The target was a DUF6985 domain-containing protein from Bacteroidota.

Target sequence: MEIESKIVGRLKPSEFDADFYTSEPFEIPYFDNIKMKIGFVEAKHGPYLEQADKTLRAFLSLNAVNRIQDSERVYKYYHETLKHGYTKPLTVKTSSEIWNHVSPGEIIIDWNEHGEFYLCVSCGCDWEEEHGLQLVFKDGETLTRASGHDGHYTD

Starting nanobody sequence: EVQLLESGGGEVQPGGSLRLSCAASGFPVSSYIMSWYRQAPGKQREWVSTIFPDGGTYYAESVKGRFTISRDNAKNTLYLQMSSLRAEDTAVYYCAKHNREGSIFAKPSTSWGQGTLVTVKP

The two are predicted to dock like this:
């Protein structure tokens, strides 16, 4: 079955999950236009794709200004990790420099049974090698959670 | 326990109308994404229509303008009003509740009813 996003074009199915489809790498303004693959978790399900495209469009309207404004939430996760004594301190002069220690990986757009949408970015980071960094954007527009990769959209 | 019981299927002439009902139990239909799907003989199940908790409705292009999804929260019942029926609408129609708990690692699933047959006579 051919499935196409109105935002990123043709999607390819996963080898291991018939409902999971991915884009070709696509420029992401939030991360200075680096190209990232975008995962669509239920691309065959009814109205999911239309709403996922809406969520993606909202995220694509964010840029580096928004990322810098979001720095404190990421810095808070780093600082909480330091309190446990299992990570080495980074040399950062301002909270915004935390982004020099983040390696963006992949984007996944998901929803729940109540029709709420989340855009999740899986990242590596220099302060937590095992659990990395998960960023969650409610409706694609607001960073609401920065944590290790625990798979949760809310606390 | 989640249960979905469809009714209202039958035989109808081209251009006719039917209203399908899906009586739900075990959960409030007003709080969940609820959908209608259909499956013609020898074909894959296809999406027909969805209603969101906020009341937003969505339709497959093939049924837009002819079908209306609605619900009655007091009766905990989902409806599909079908009009201007065509031969290609002949199928078993399924009521569906989407199950997706709030974790990336949880597997999604769908709760299906048994289906109700709609036959549009040639």
């Amino acid at each position: 079955m051919e499935i196409e996003s109105k935002i990123v074009g043709r999607l390819k199915p996963s080898e291991f999950d018939a409902d999971f489809y991915t884009s070709e790498p696509f420029e992401i303004p939030y991360f200075d236009n680096i190209k990232m693959k975008i995962g669509f978790v239920e691309a065959k399900h009814g109205p999911y794709l239309e709403q996922a495209d809406k969520t993606l469009r909202a995220f694509l309207s964010l840029n580096a200004v928004n990322r810098i404004q979001d720095s404190e939430r990421v810095y808070k996760y780093y600082h909480e990790t330091l309190k446990h004594g299992y990570t080495k301190p980074l040399t950062v002069k301002t909270s915004s420099e935390i982004w020099n220690h983040v390696s963006p990986g992949e984007i996944i757009i998901d929803w729940n049974e109540h029709g709420e949408f989340y855009l999740c970015v899986s990242c590596g980071c220099d302060w937590e090698e095992e659990h990395g960094l998960q960023l969650v954007f409610k409706d694609g527009e607001t960073l609401t959670r920065a944590s290790g990769h625990d798979g949760h959209y809310t606390d | 326990e989640v249960q979905l019981l469809e009714s209202g299927g039958g035989e109808v002439q081209p251009g006719g109308s039917l209203r399908l009902s899906c009586a739900a139990s075990g959960f409030p239909v007003s709080s969940y994404i609820m959908s209608w799907y259909r499956q013609a003989p020898g074909k894959q199940r296809e999406w027909v229509s969805t209603i969101f908790p906020d009341g937003g409705t969505y339709y497959a292009e093939s049924v837009k303008g002819r079908f209306t999804i609605s619900r009655d929260n007091a009766k905990n019942t989902l409806y599909l009003q079908m009009s201007s029926l065509r031969a290609e609408d002949t199928a078993v129609y399924y009521c569906a509740k989407h199950n997706r708990e709030g974790s990336i690692f949880a597997k999604p699933s769908t709760s299906w009813g048994q289906g109700t047959l709609v036959t549009v006579k040639p």

Every structure and outcome described here was predicted by a model, and none was measured in the laboratory.

## Variant 1: F52Y

The starting nanobody served as the first reference. In its CDR2, F52Y replaced a phenylalanine that rested against the target's Pro47, Trp111 and Gly115. The variant came out far behind in the prediction. It yielded no reliable pose, but this largely nonpolar patch may have had no room for an added hydroxyl.

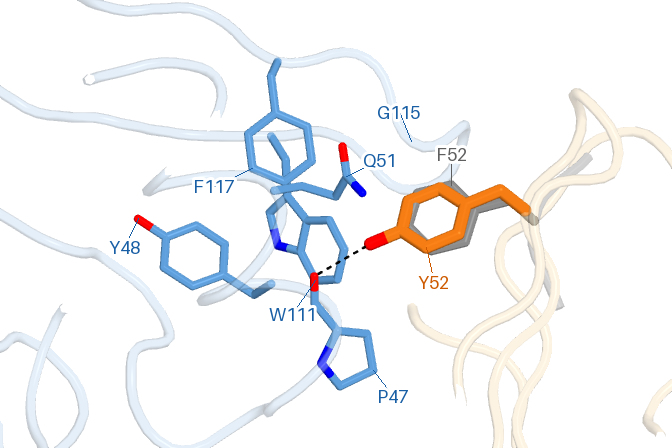
F52Y near target Pro47, Trp111 and Gly115, with the old side chain gray, the new one orange and target residues blue. These views use one predicted model apiece and draw its polar contacts as dashes; the text goes by what most predictions agree on, which may be fewer bonds.

## Variant 2: R100Y

R100Y replaced a CDR3 arginine that formed salt bridges with target Glu42 and Asp110, touched Val41 and Asn112, and hydrogen-bonded to Trp111 and Glu113. By the score, tyrosine was far inferior. Its placement was uncertain, though a bulky, neutral ring probably suited this acidic site poorly.

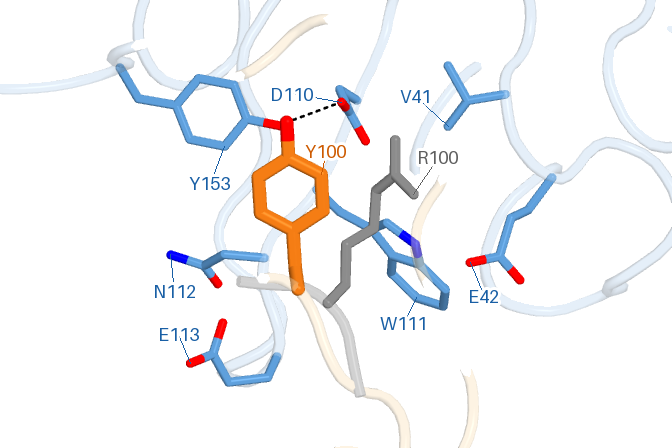
R100Y beside target Glu42, Asp110 and Trp111.

## Variant 3: R100K

R100K exchanged the same arginine, with its bridges to target Glu42 and Asp110, for lysine. This variant came out ahead in the prediction and became the reference. Lysine kept the Asp110 bridge and the bonds to Trp111 and Glu113, while losing Val41 and Glu42. Its slimmer charged tip may have fitted more easily.

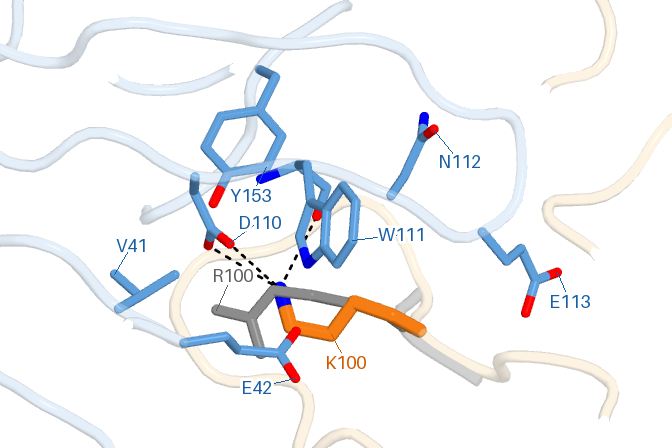
R100K among target Val41, Glu42, Asp110 and Glu113.

## Variant 4: F52Y

With Lys100 in the binder, F52Y altered a ring that touched target Pro47, Gln51, Trp111 and Gly115. The result was far inferior by the score. No dependable pose emerged, and the hydroxyl was again the likely obstacle.

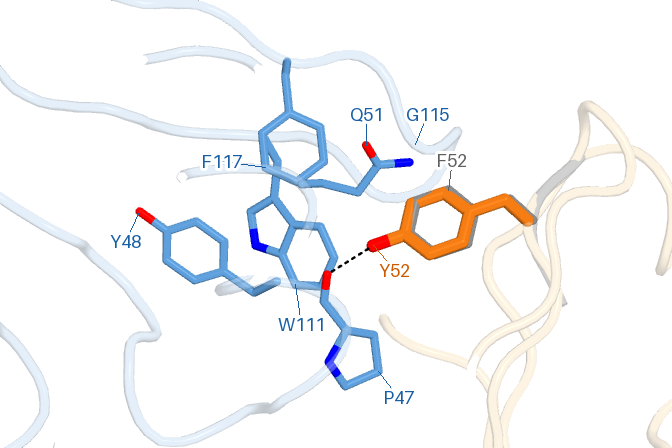
F52Y beside target Pro47, Gln51 and Trp111.

## Variant 5: K100V

K100V put valine in place of the lysine that paired with target Asp110 and lay against Asn112. The prediction left it far behind the reference. The complex could not be modelled with confidence, but a short, nonpolar side chain presumably offered Asp110 no partner.

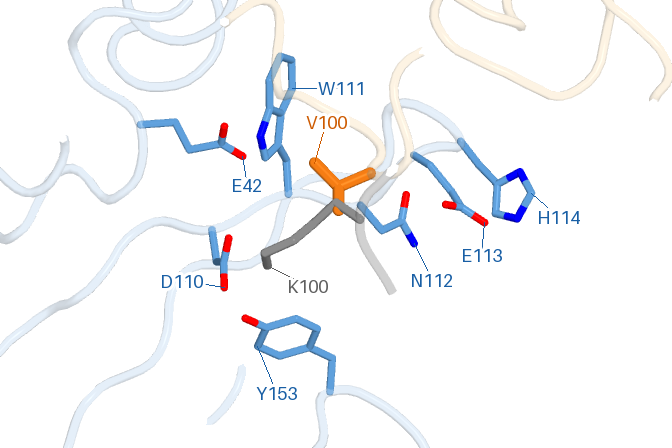
K100V overlaid on the reference pose, near target Asp110, Trp111 and Asn112.

## Variant 6: F52T

F52T substituted threonine for the CDR2 ring lying against target Pro47, Gln51, Trp111 and Gly115. It proved far inferior by the score, with no trustworthy pose. Threonine was probably too small and polar to cover the patch. Together with the tyrosine results, this suggested a close fit around phenylalanine.

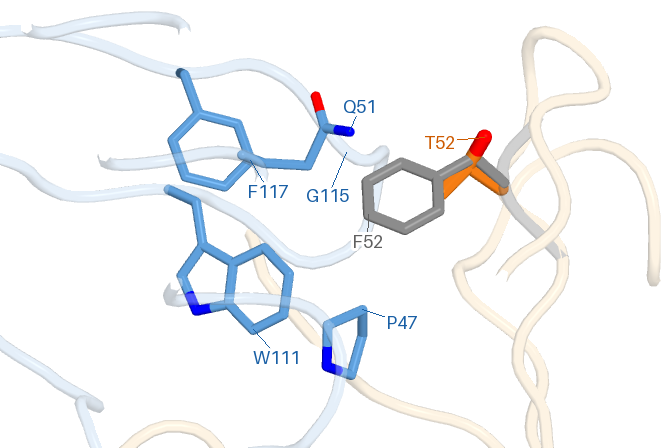
F52T overlaid on the reference pose, near target Pro47, Trp111 and Gly115.

## Variant 7: K100H

K100H placed histidine where the binder's lysine bridged to target Asp110 and bonded to Trp111 and Glu113. The two came out about level in the prediction, so lysine stayed. Histidine hydrogen-bonded to Asp110, leaned on Trp111 and Asn112, and preserved the backbone bonds. A hydrogen bond with some extra packing could apparently stand in for the salt bridge.

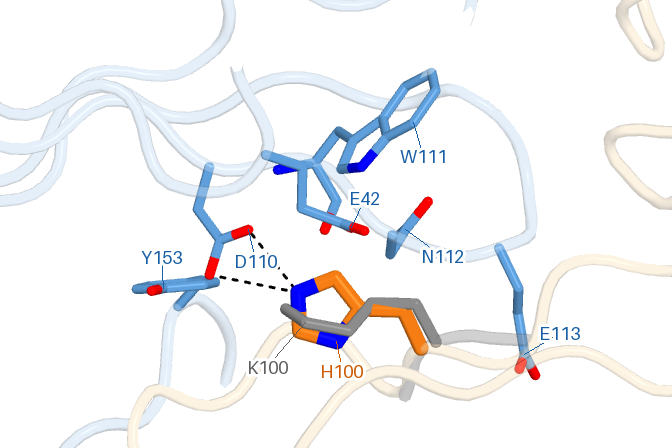
K100H among target Asp110, Trp111, Asn112 and Glu113.

## Variant 8: F105Y

Further along CDR3, F105Y added a hydroxyl to a ring touching target Gly151. The score was essentially unchanged, and Phe105 remained. Tyrosine also reached target Asp150 but formed no hydrogen bond, so its hydroxyl seemed to contribute little.

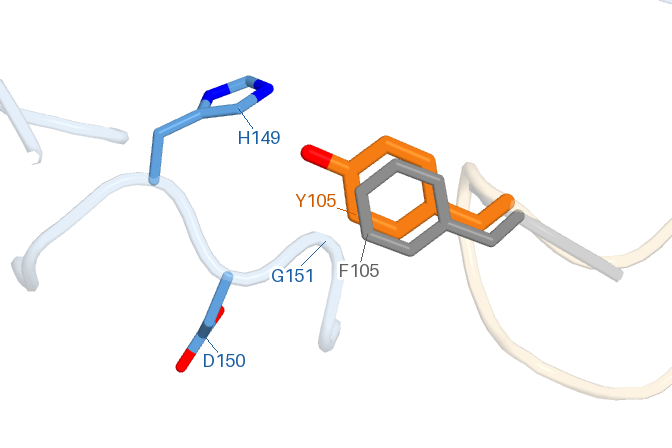
F105Y beside target His149, Asp150 and Gly151.

## Variant 9: T50R

In CDR2, T50R replaced a small threonine that sat against target Pro47. This variant finished far behind in the prediction. No reliable structure showed why, although a long, charged arginine could have crowded the contact with the proline.

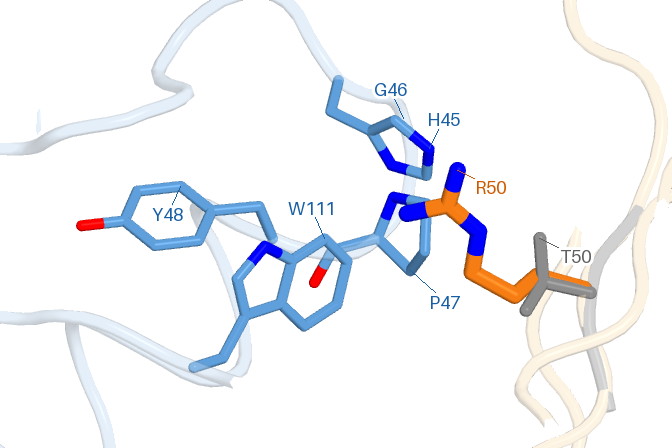
T50R overlaid on the reference pose, near target Gly46, Pro47 and Tyr48.

## Variant 10: H98F

H98F changed a CDR3 histidine whose contact in the reference was target Trp111. Phenylalanine was superior by the score and was carried forward with Lys100. It too rested on Trp111. Nearby, binder Phe52 gained contact with target Phe117, and binder Lys100 traded its hydrogen bond to Trp111 for packing against it. A more hydrophobic ring likely suited the tryptophan and helped its neighbours settle.

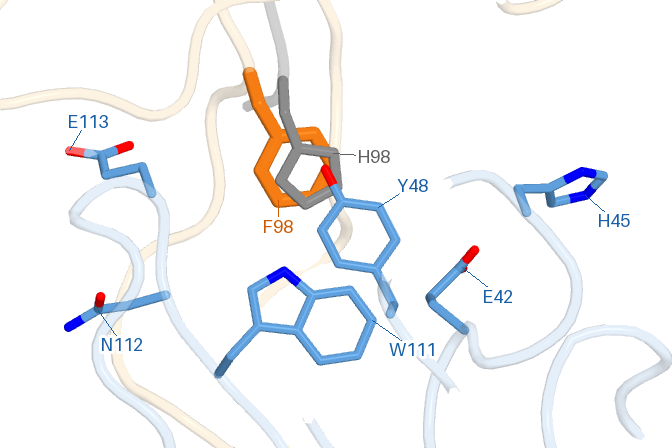
H98F near target His45, Tyr48 and Trp111.

## Variant 11: F52Y

In the reference carrying Phe98, F52Y modified a ring that now met target Pro47, Tyr48, Gln51, Gly115 and Phe117. Once more tyrosine came out far behind in the prediction, without a credible pose. The adjusted packing had apparently made the site no more welcoming to a hydroxyl.

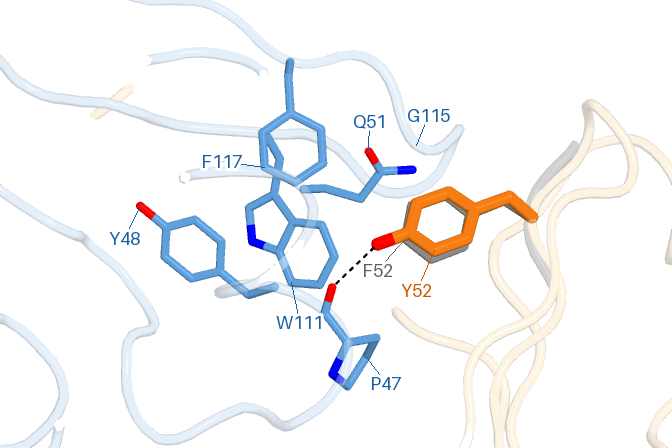
F52Y among target Pro47, Tyr48, Gln51 and Phe117.

## Variant 12: I33T

In CDR1, I33T shortened an isoleucine that touched target Glu113 and Gly115 and shared a backbone hydrogen bond with Glu113. The variant was inferior by the score. Threonine kept that bond and added others to the backbone of Glu113 and Gly115, but binder Phe52 lost target Phe117. The new bonds may not have repaid the lost packing.

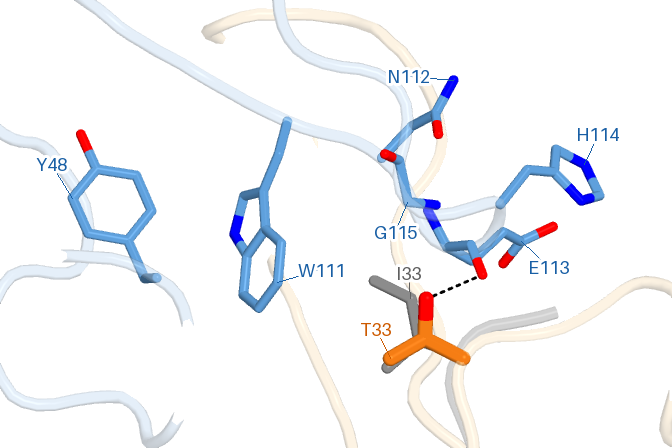
I33T beside target Glu113, His114 and Gly115.

## Variant 13: I33N

I33N put asparagine in place of the same isoleucine, against target Glu113 and Gly115. The prediction was roughly a tie, and Ile33 was retained. Asparagine hydrogen-bonded to the backbone of target Asn112 and Gly115 and, unlike threonine, still lay against Glu113. That combination perhaps made up for the missing nonpolar surface.

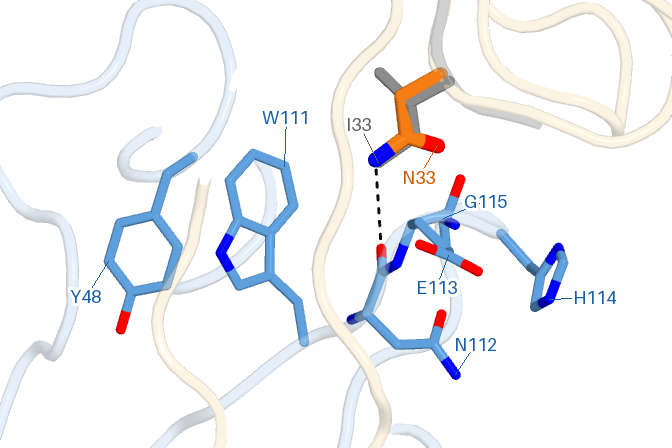
I33N beside target Asn112, Glu113 and Gly115.

## Variant 14: G102M

G102M gave a side chain to a CDR3 glycine whose backbone hydrogen-bonded to that of target Tyr153. Methionine came out ahead in the prediction, joining Phe98 and Lys100 in the reference. The Tyr153 bond disappeared, and the new side chain settled against target Asn112. Covering that surface was plausibly worth more than the bond, and replacing glycine may also have steadied the loop.

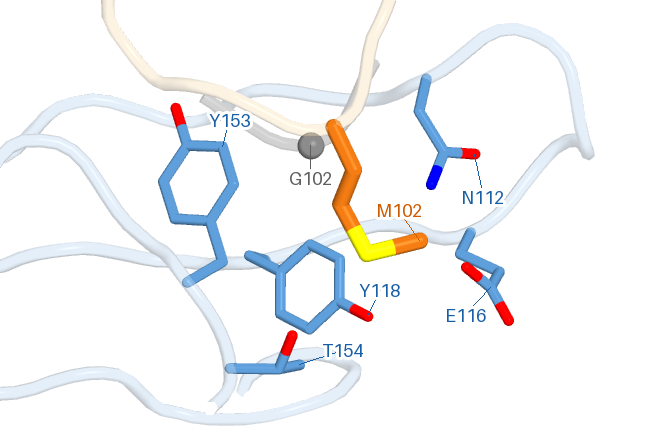
G102M near target Asn112, Tyr118 and Tyr153.

## Variant 15: K100R

K100R restored the starting arginine where lysine now bridged to both target Glu42 and Asp110 and touched Trp111 and Asn112. By the score, the swap was far inferior. Arginine kept both bridges and bonded to the Trp111 backbone, while binder Met102 gained target Tyr118. However, binder Phe52 lost target Phe117, and binder Phe98 lost target Asn112 and Glu113. The broader arginine tip probably made its own contacts at the expense of those rings.

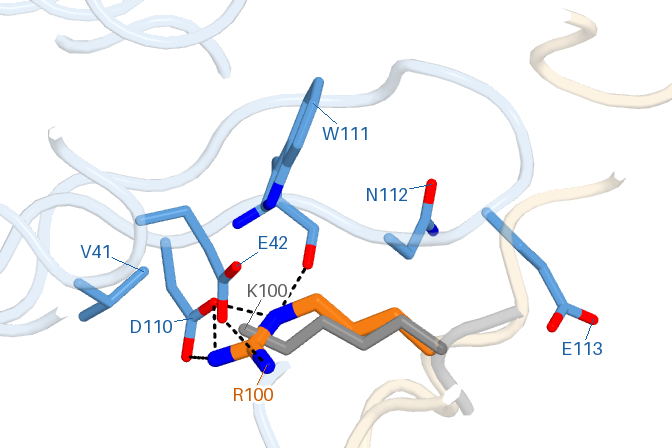
K100R among target Glu42, Asp110, Trp111 and Asn112.

## Variant 16: T110Y

T110Y enlarged a threonine in the binder's CDR3 that had no lasting contact with the target. It came out about even in the prediction and was not kept. Tyrosine reached target His45 with a hydrogen bond, which may have added little at an edge where water could do the same job.

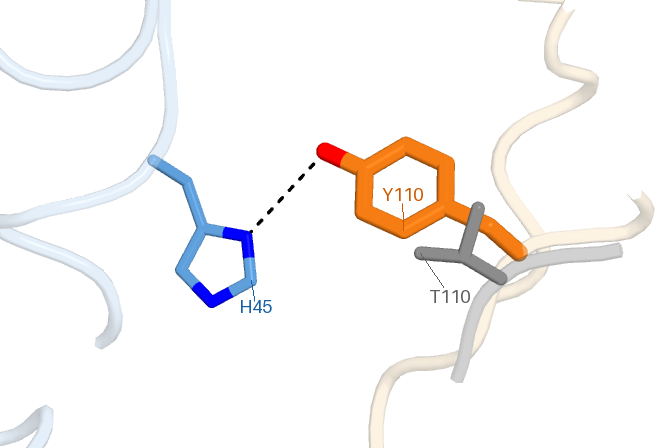
T110Y beside target His45.

## The final design and what the predictions favored

The best design was variant 14, carrying H98F/R100K/G102M, and it came out far ahead of the start in the prediction, with a confidently modelled interface.

Final sequence: EVQLLESGGGEVQPGGSLRLSCAASGFPVSSYIMSWYRQAPGKQREWVSTIFPDGGTYYAESVKGRFTISRDNAKNTLYLQMSSLRAEDTAVYYCAKFNKEMSIFAKPSTSWGQGTLVTVKP

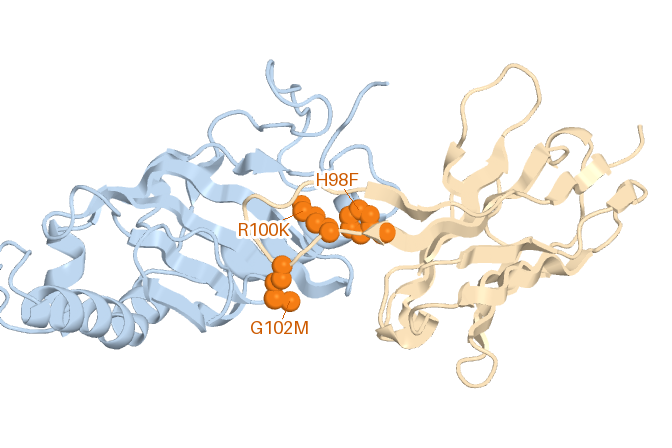
The final complex, with the target pale blue, the binder pale orange and the H98F/R100K/G102M side chains as orange spheres.

The predictions favored nonpolar rings around target Trp111: phenylalanine at binder position 98, and at position 52, where it also met target Pro47 and Phe117. At binder position 100 they favored lysine facing target Glu42 and Asp110, with histidine comparable in the one background tested. At position 102 they preferred methionine, lying against target Asn112, to glycine.

Backbone hydrogen bonds tied binder Ile33 and Lys100 to target Glu113, and binder Ile104 to target Gly151. Binder Trp47 and Tyr58 joined the small Thr50 around target Pro47, though those two were never varied. Asparagine at binder position 33 and tyrosine at 105 or 110 were tolerated without gain.

The predictions argued against tyrosine or threonine at binder position 52, arginine at 50, threonine at 33, and tyrosine, valine or arginine at 100. Extra hydrogen bonds did not by themselves improve a design, and preserving the fit of the two phenylalanines near target Trp111 appeared to matter more.